Q: How does a helical minibinder grip a patch of strands and loops where aromatic rings lie among long, charged side chains? The target is a bacterial transcriptional coactivator p15, possibly just one domain.

Target: MRKSEVPMVVGQVERNEAEVLRISTEEFKGRAYVDVRIYFADNEGEWKPTKKGVTINPDKVDQVIELLREAQEKLKG

Starting binder: SNLTREEKIKLKAEKIADKFEKTLKEIVKEAVKEGLTVEEVKKIFASVVSSYNRALDKSEKTEDDIKVAALVRGVMGQMVNEQLKVLKKLLQ

A model of the two together, with the target as the first chain:
């Protein structure tokens, strides 16, 4: 992962009018990881993290992506 | 001097993460001494992870503490994997 891409908000997916699911890259103690977390818009319109989230080790990201694609295929029937 | 909000969050997370890592290292040291298997150590590591996750869950009351917990959780898995590699080398 390039240095200029950590920490970085990669993107957000709307959950409802008040919440998004945010994916970001983070770095701490010389270790990078992916954070997937629910954020809410406060009264001032600023996005704030909730405790509802998970972190994903970089070496497991491909597996998570594959499982999400499999889940998507199963919902299609 | 006054630390920034971000610096305070990082320092608090660092103290917790360092303690977690130290605990894993002590377990590896004891495991080699006592002749524990990798699988036995994995179970002990799982118990330590669970204990830290419960403590972090209870500590997540403010925006800052949510950020502290996220930082710590973000590195715990990698720290476990690192210490399992150390153990495997020591046990051969």
């Amino acid at each position: 992962m390039r240095k200029s891409e950590v920490p970085m908000v990669v993107g957000q997916v709307e959950r409802n009018e008040a919440e998004v699911l945010r994916i970001s890259t983070e770095e701490f103690k010389g270790r990078a990881y992916v954070d997937v977390r629910i954020y809410f818009a406060d009264n001032e319109g600023e996005w704030k993290p909730t405790k509802k989230g998970v972190t994903i080790n970089p070496d497991k990201v491909d597996q998570v992506i594959e499982l999400l694609r499999e889940a998507q295929e199963k919902l299609k029937g | 001097s006054n630390l920034t909000r971000e610096e305070k969050i990082k320092l608090k997370a660092e103290k917790i993460a360092d303690k977690f890592e130290k605990t894993l290292k002590e377990i590896v040291k004891e495991a080699v001494k006592e002749g524990l298997t990798v699988e036995e150590v994995k179970k002990i590591f799982a118990s330590v992870v669970s204990s830290y996750n419960r403590a972090l869950d209870k500590s997540e009351k403010t925006e800052d503490d949510i950020k502290v917990a996220a930082l710590v959780r973000g590195v715990m898995g990698q720290m476990v994997n690192e210490q399992l590699k150390v153990l495997k080398k020591l046990l051969q």

A: It has to cover the greasy parts while leaving charged groups a partner or access to water. All structures and binding effects here are computed, not measured. Each variant is built on, and compared with, the baseline, meaning the best design so far.

Q: Binder Glu60 rests against target Lys51, and binder Gly74 grazes target Tyr33, Thr55 and Asn57. What do E60A and G74A do?

A: Predicted binding is greatly reduced. Ala60 nearly loses Lys51, Ala74 presses on Tyr33 and Thr55, and binder Arg73 loses its backbone hydrogen bond with Thr55. The added methyl may crowd the interface, though either swap could be responsible.

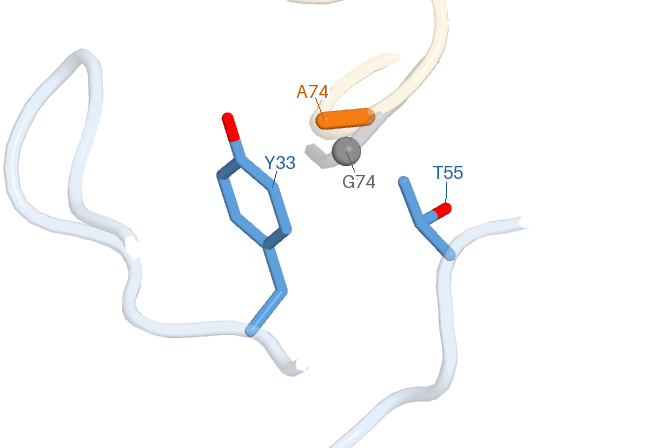
G74A beside Tyr33 and Thr55, with the old residue gray, the new one orange and target residues blue. Only one of the repeated predictions is pictured each time, with dashes for its possible hydrogen bonds; the text counts only contacts that most of the models share.

Q: What about M79R, on the third helix, where methionine lies against target Arg31?

A: The modelled interface deteriorates badly, and no reliable bound arrangement emerges. Repulsion between the arginines is plausible, but there are no contacts to confirm it.

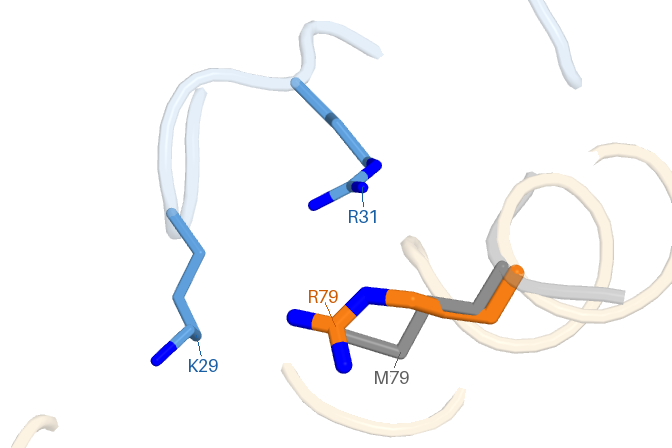
M79R with target Lys29 and Arg31.

Q: Binder Ile66 covers target Pro49, Thr50 and Lys51. How does I66L fare?

A: It underperforms in silico. Leucine keeps Thr50 and Lys51 but misses Pro49, suggesting that side-chain shape matters here.

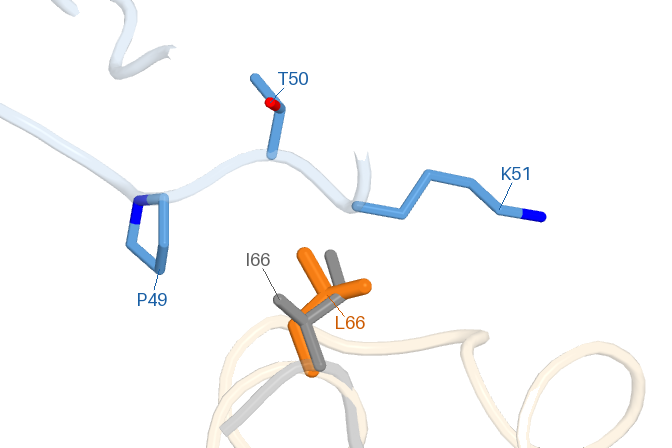
I66L with target Pro49, Thr50 and Lys51.

Q: And L71H, where leucine touches target Phe28?

A: Predicted binding is improved, making this the baseline. His71 keeps Phe28 and adds side-chain and backbone hydrogen bonds with target Tyr33. Binder Ala70 also bonds with Tyr33, and binder Lys10 with the backbone of target Glu27. A flat, polar ring may suit this aromatic patch better than leucine.

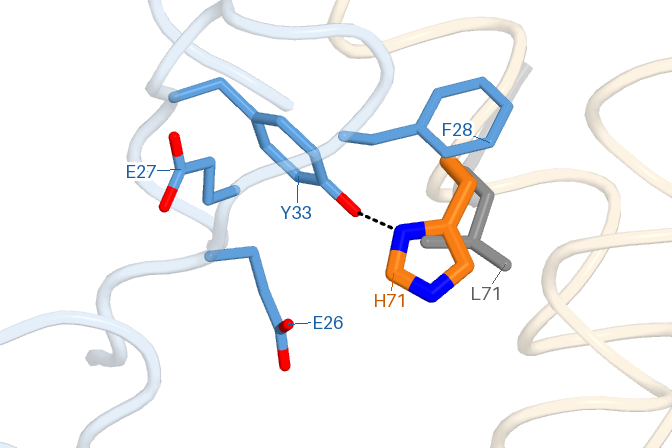
L71H with target Glu26, Glu27, Phe28 and Tyr33.

Q: Take E14H, D57P, H71R and Q78M together. Binder Glu14 meets target Phe28 and Lys29, Asp57 bonds with target Lys51, His71 holds those two rings, and Gln78 touches target Arg31, Ala32 and Asn57.

A: This variant underperforms severely in silico. Arg71 loses the Tyr33 bonds, His14 the Lys29 salt bridge, and Pro57 its contact. Met78 reaches target Pro58 but drops the hydrogen bond to Ala32. The combined polar losses probably outweigh the new packing.

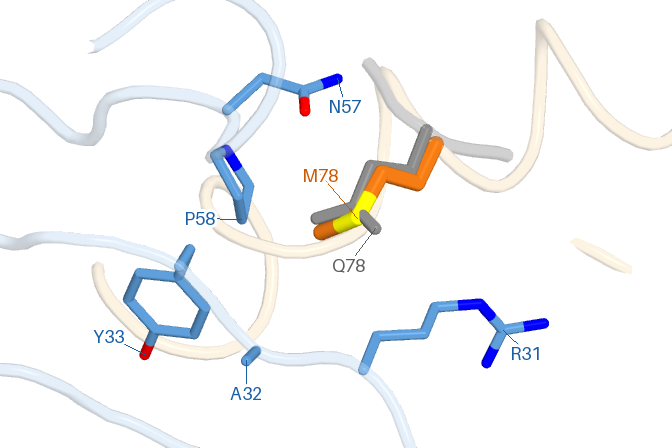
Q78M with target Arg31, Ala32, Asn57 and Pro58.

Q: What of K10H, A13Y, E63W and G77E? Binder Lys10 bonds to target Glu27 and, like Ala13, touches Phe28. Binder Glu63 meets target Lys48 and Pro49, while Gly77 skims target Asn57.

A: The modelled interface deteriorates. His10 disengages, Tyr13 hardly reaches Phe28, and Trp63 lies against Lys48 without the former salt bridge. Glu77 pairs with target Lys60, apparently too little compensation.

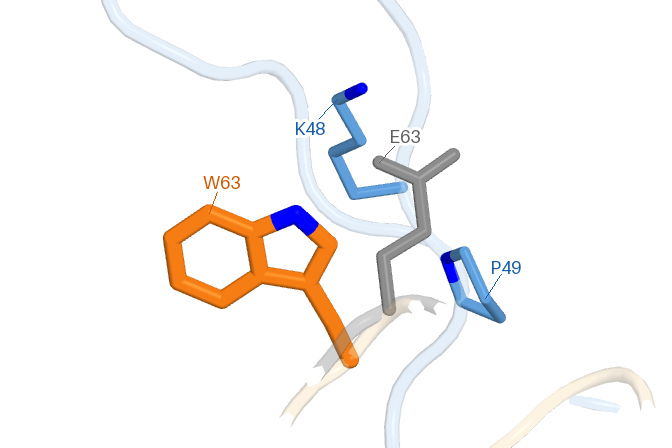
E63W with target Lys48 and Pro49.

Q: Binder Val49, on the second helix, has no lasting target contact. What follows from V49A?

A: Predicted binding is essentially unchanged, so the baseline stays. Alanine makes no stable contact either, which probably explains it.

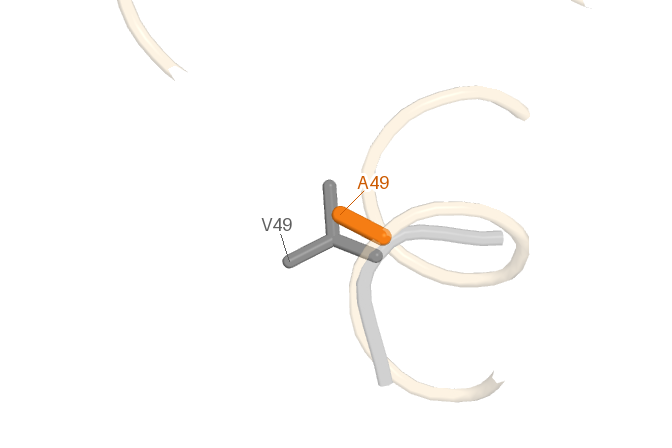
V49A, with no target residue close enough to draw.

Q: Consider T37S, A70Q, Q78I and M79W. Binder Thr37 sits in a loop off the interface, and Ala70 has its backbone bond with target Tyr33. Gln78 touches target Arg31, Ala32 and Asn57, and Met79 target Lys29 and Arg31.

A: The modelled interface improves, and all four swaps enter the baseline. Gln70 hydrogen-bonds to target Tyr33 and Arg37 and lies against Asp35. Ile78 covers target Arg31, Asn57 and Pro58, Trp79 leans on Lys29, and Ser37 stays uninvolved. Longer polar reach and new hydrophobic packing may both help, but no swap is isolated.

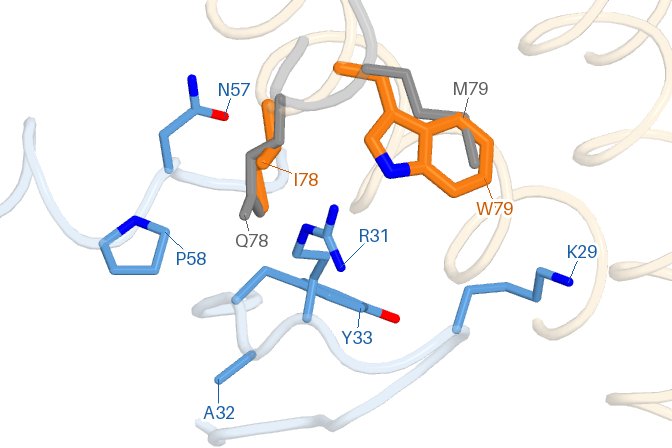
Q78I and M79W with target Lys29, Arg31, Asn57 and Pro58.

Q: How about E14L, D57Q, Q70R and I78L? Binder Glu14 and Asp57 form salt bridges with target Lys29 and Lys51, and Gln70 and Ile78 sit as just described.

A: Predicted binding is sharply reduced. Both bridges vanish, and Leu78 misses Pro58. Arg70 finds target Glu26 and Tyr39 but brings positive charge close to Arg37. That repulsion may compound the lost contacts.

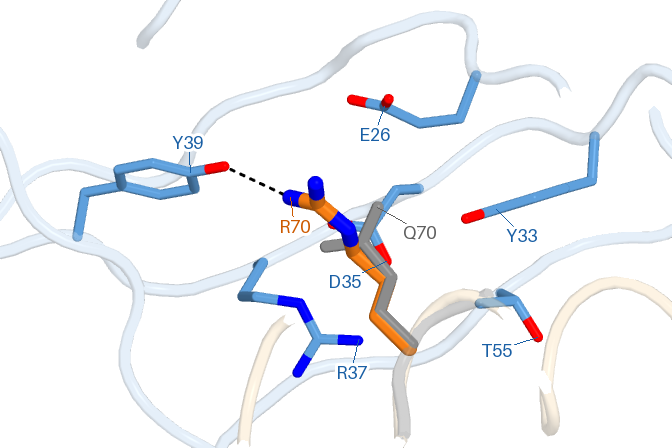
Q70R with target Glu26, Tyr33, Arg37 and Tyr39.

Q: And K10A, E14N, D18I and I66F? Binder Lys10 holds target Glu27 and Phe28, Glu14 and Asp18 pair with target Lys29, and Ile66 spans target Pro49 to Lys51.

A: In silico, this underperforms by a wide margin. Ala10 loses the Glu27 bond, and both Lys29 salt bridges go, although Asn14 hydrogen-bonds there. Phe66 keeps isoleucine's partners, so the first helix's losses seem likelier culprits, without clearing the larger ring.

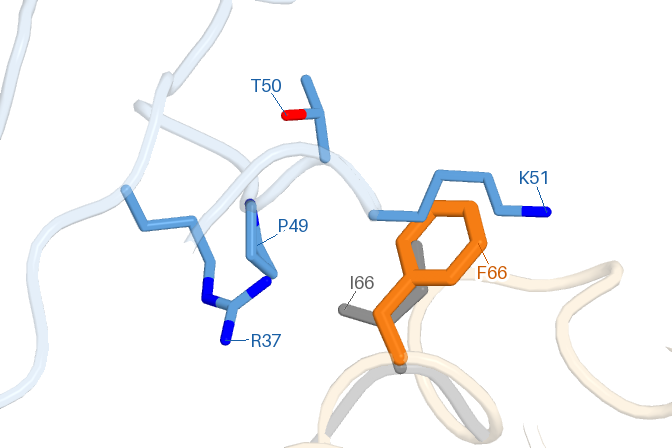
I66F with target Arg37, Pro49, Thr50 and Lys51.

Q: Binder Asp57 has a backbone hydrogen bond and a salt bridge with target Lys51. What does D57E do?

A: It leaves predicted binding about the same, and the baseline keeps aspartate. Glu57 retains only the backbone bond, so the bridge seems dispensable.

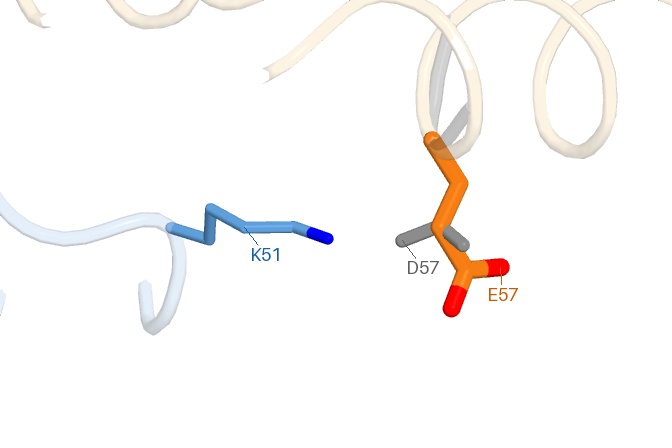
D57E with target Lys51.

Q: What happens with A13V, E14L, R73Y and W79A? Binder Ala13 and Glu14 touch target Phe28, Glu14 and Trp79 touch target Lys29, and Arg73 has a backbone bond with target Thr55.

A: The modelled interface deteriorates drastically, and the binder cannot be placed with confidence. Contacts therefore cannot say which swap matters.

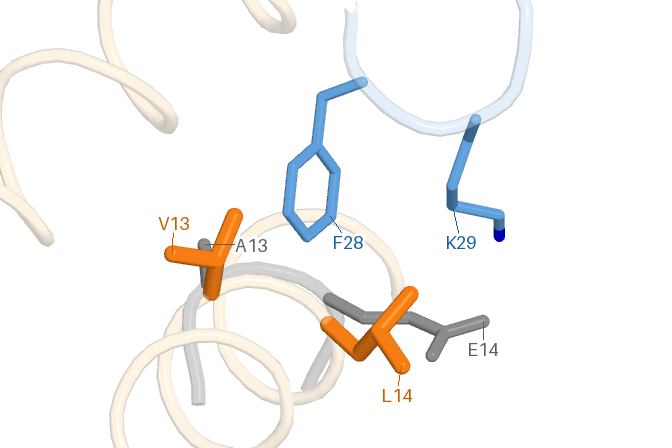
E14L and A13V with target Phe28 and Lys29.

Q: Binder Val75 sits against target Phe28 and Arg31, and Asn81 just brushes target Asn57. How do V75F and N81D fare?

A: The pair outperforms the baseline in silico and is carried forward. Phe75 spans target Phe28, Lys29 and Arg31. Asp81 hydrogen-bonds to Asn57 and pairs with target Lys60, despite target Asp59 nearby. Lys29 also trades binder Glu14 for Glu21 as a salt-bridge partner. Broader packing, the new charge pairs or both could explain the gain.

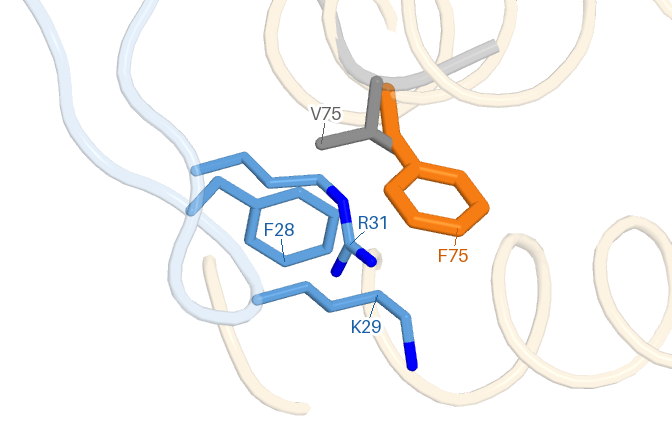
V75F with target Phe28, Lys29 and Arg31.

Q: And H71Y? Histidine now touches target Glu26 and Phe28 and hydrogen-bonds to Tyr33.

A: Predicted binding is roughly unchanged, so histidine stays. Tyr71 keeps only Phe28, while binder Ile78 gains contact with Tyr33. This suggests that a polar ring matters more than that particular hydrogen bond.

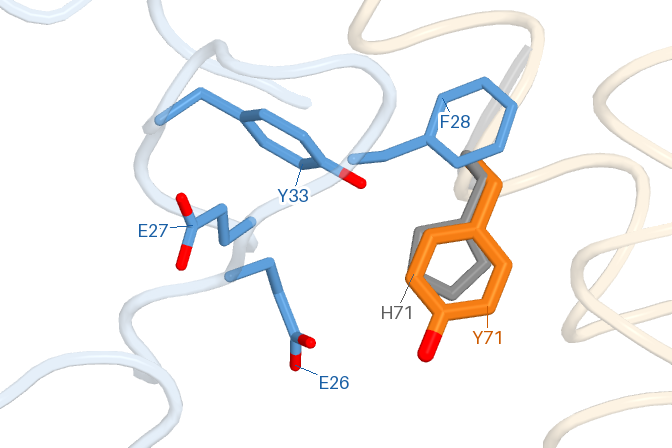
H71Y with target Glu26, Glu27, Phe28 and Tyr33.

Q: Binder Glu60 rests on target Lys51, and Glu82 pairs with target Arg31. What about E60A with E82Y?

A: Predicted binding is reduced. Ala60 still touches Lys51, but Tyr82 finds no stable partner, making the lost salt bridge the likelier cause.

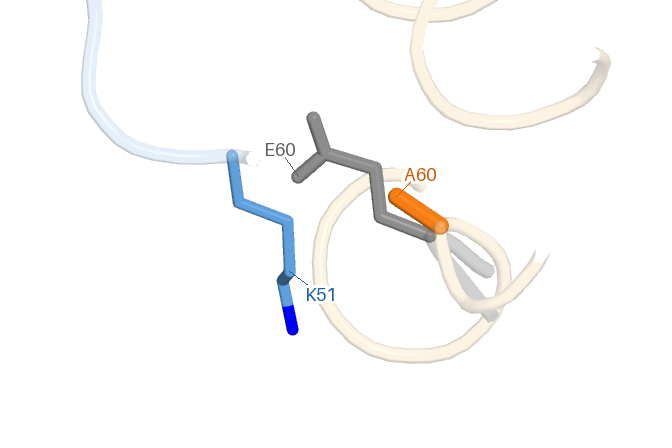
E60A with target Lys51.

Q: Binder Glu14 now touches only target Phe28, and Lys85 pairs with target Asp59. What do E14D and K85A do?

A: The modelled interface holds about level, and neither swap is kept. Asp14 still meets Phe28, while Ala85 loses a bridge that apparently contributes little.

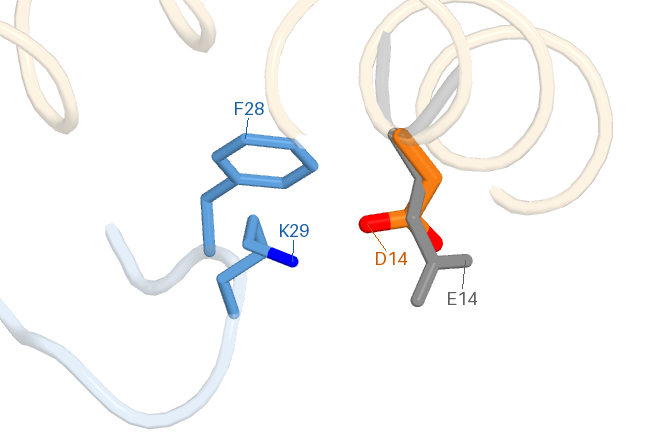
E14D with target Phe28 and Lys29.

Q: Which design is best overall?

A: The one carrying T37S, A70Q, L71H, V75F, Q78I, M79W and N81D. Its predicted binding is greatly improved over the start, and its interface is modelled with confidence.

Its sequence: SNLTREEKIKLKAEKIADKFEKTLKEIVKEAVKEGLSVEEVKKIFASVVSSYNRALDKSEKTEDDIKVAQHVRGFMGIWVDEQLKVLKKLLQ

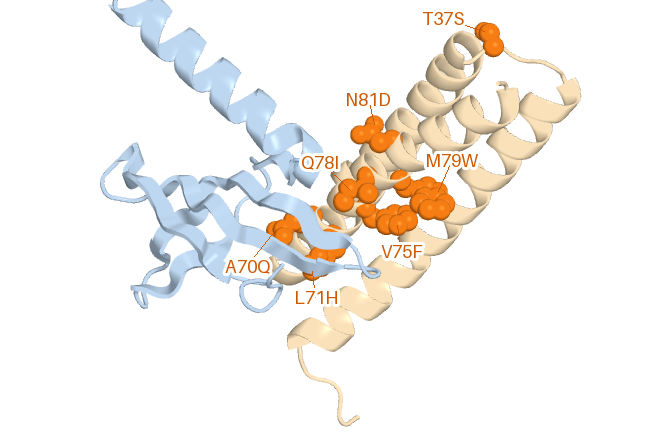
The whole final complex, target pale blue and binder pale orange, with side chains that differ from the start as orange spheres.

Q: So what does this target want from a binder?

A: The predictions favor a third helix that mixes packing with polar partners. It has a polar ring at 71 and phenylalanine at 75 against target Phe28, glutamine at 70 for target Tyr33 and Arg37, isoleucines at 66 and 78 against the target's prolines, and tryptophan at 79, which ends up on target Arg31. Of the retained swaps, only L71H is supported on its own.

Around that core, they favor acids facing the target's bases: binder positions 18 and 21 for Lys29, 63 for Lys48, 81 for Lys60, and 82 for Arg31. Binder Lys10 adds a hydrogen bond to the target's backbone.

They disfavor arginine at 79 and leucine at 66. Less certainly, because the evidence comes from combined swaps, they also argue against arginine at 70 or 71, enlarging binder Ala13 or Gly74, and stripping away the acids around target Lys29.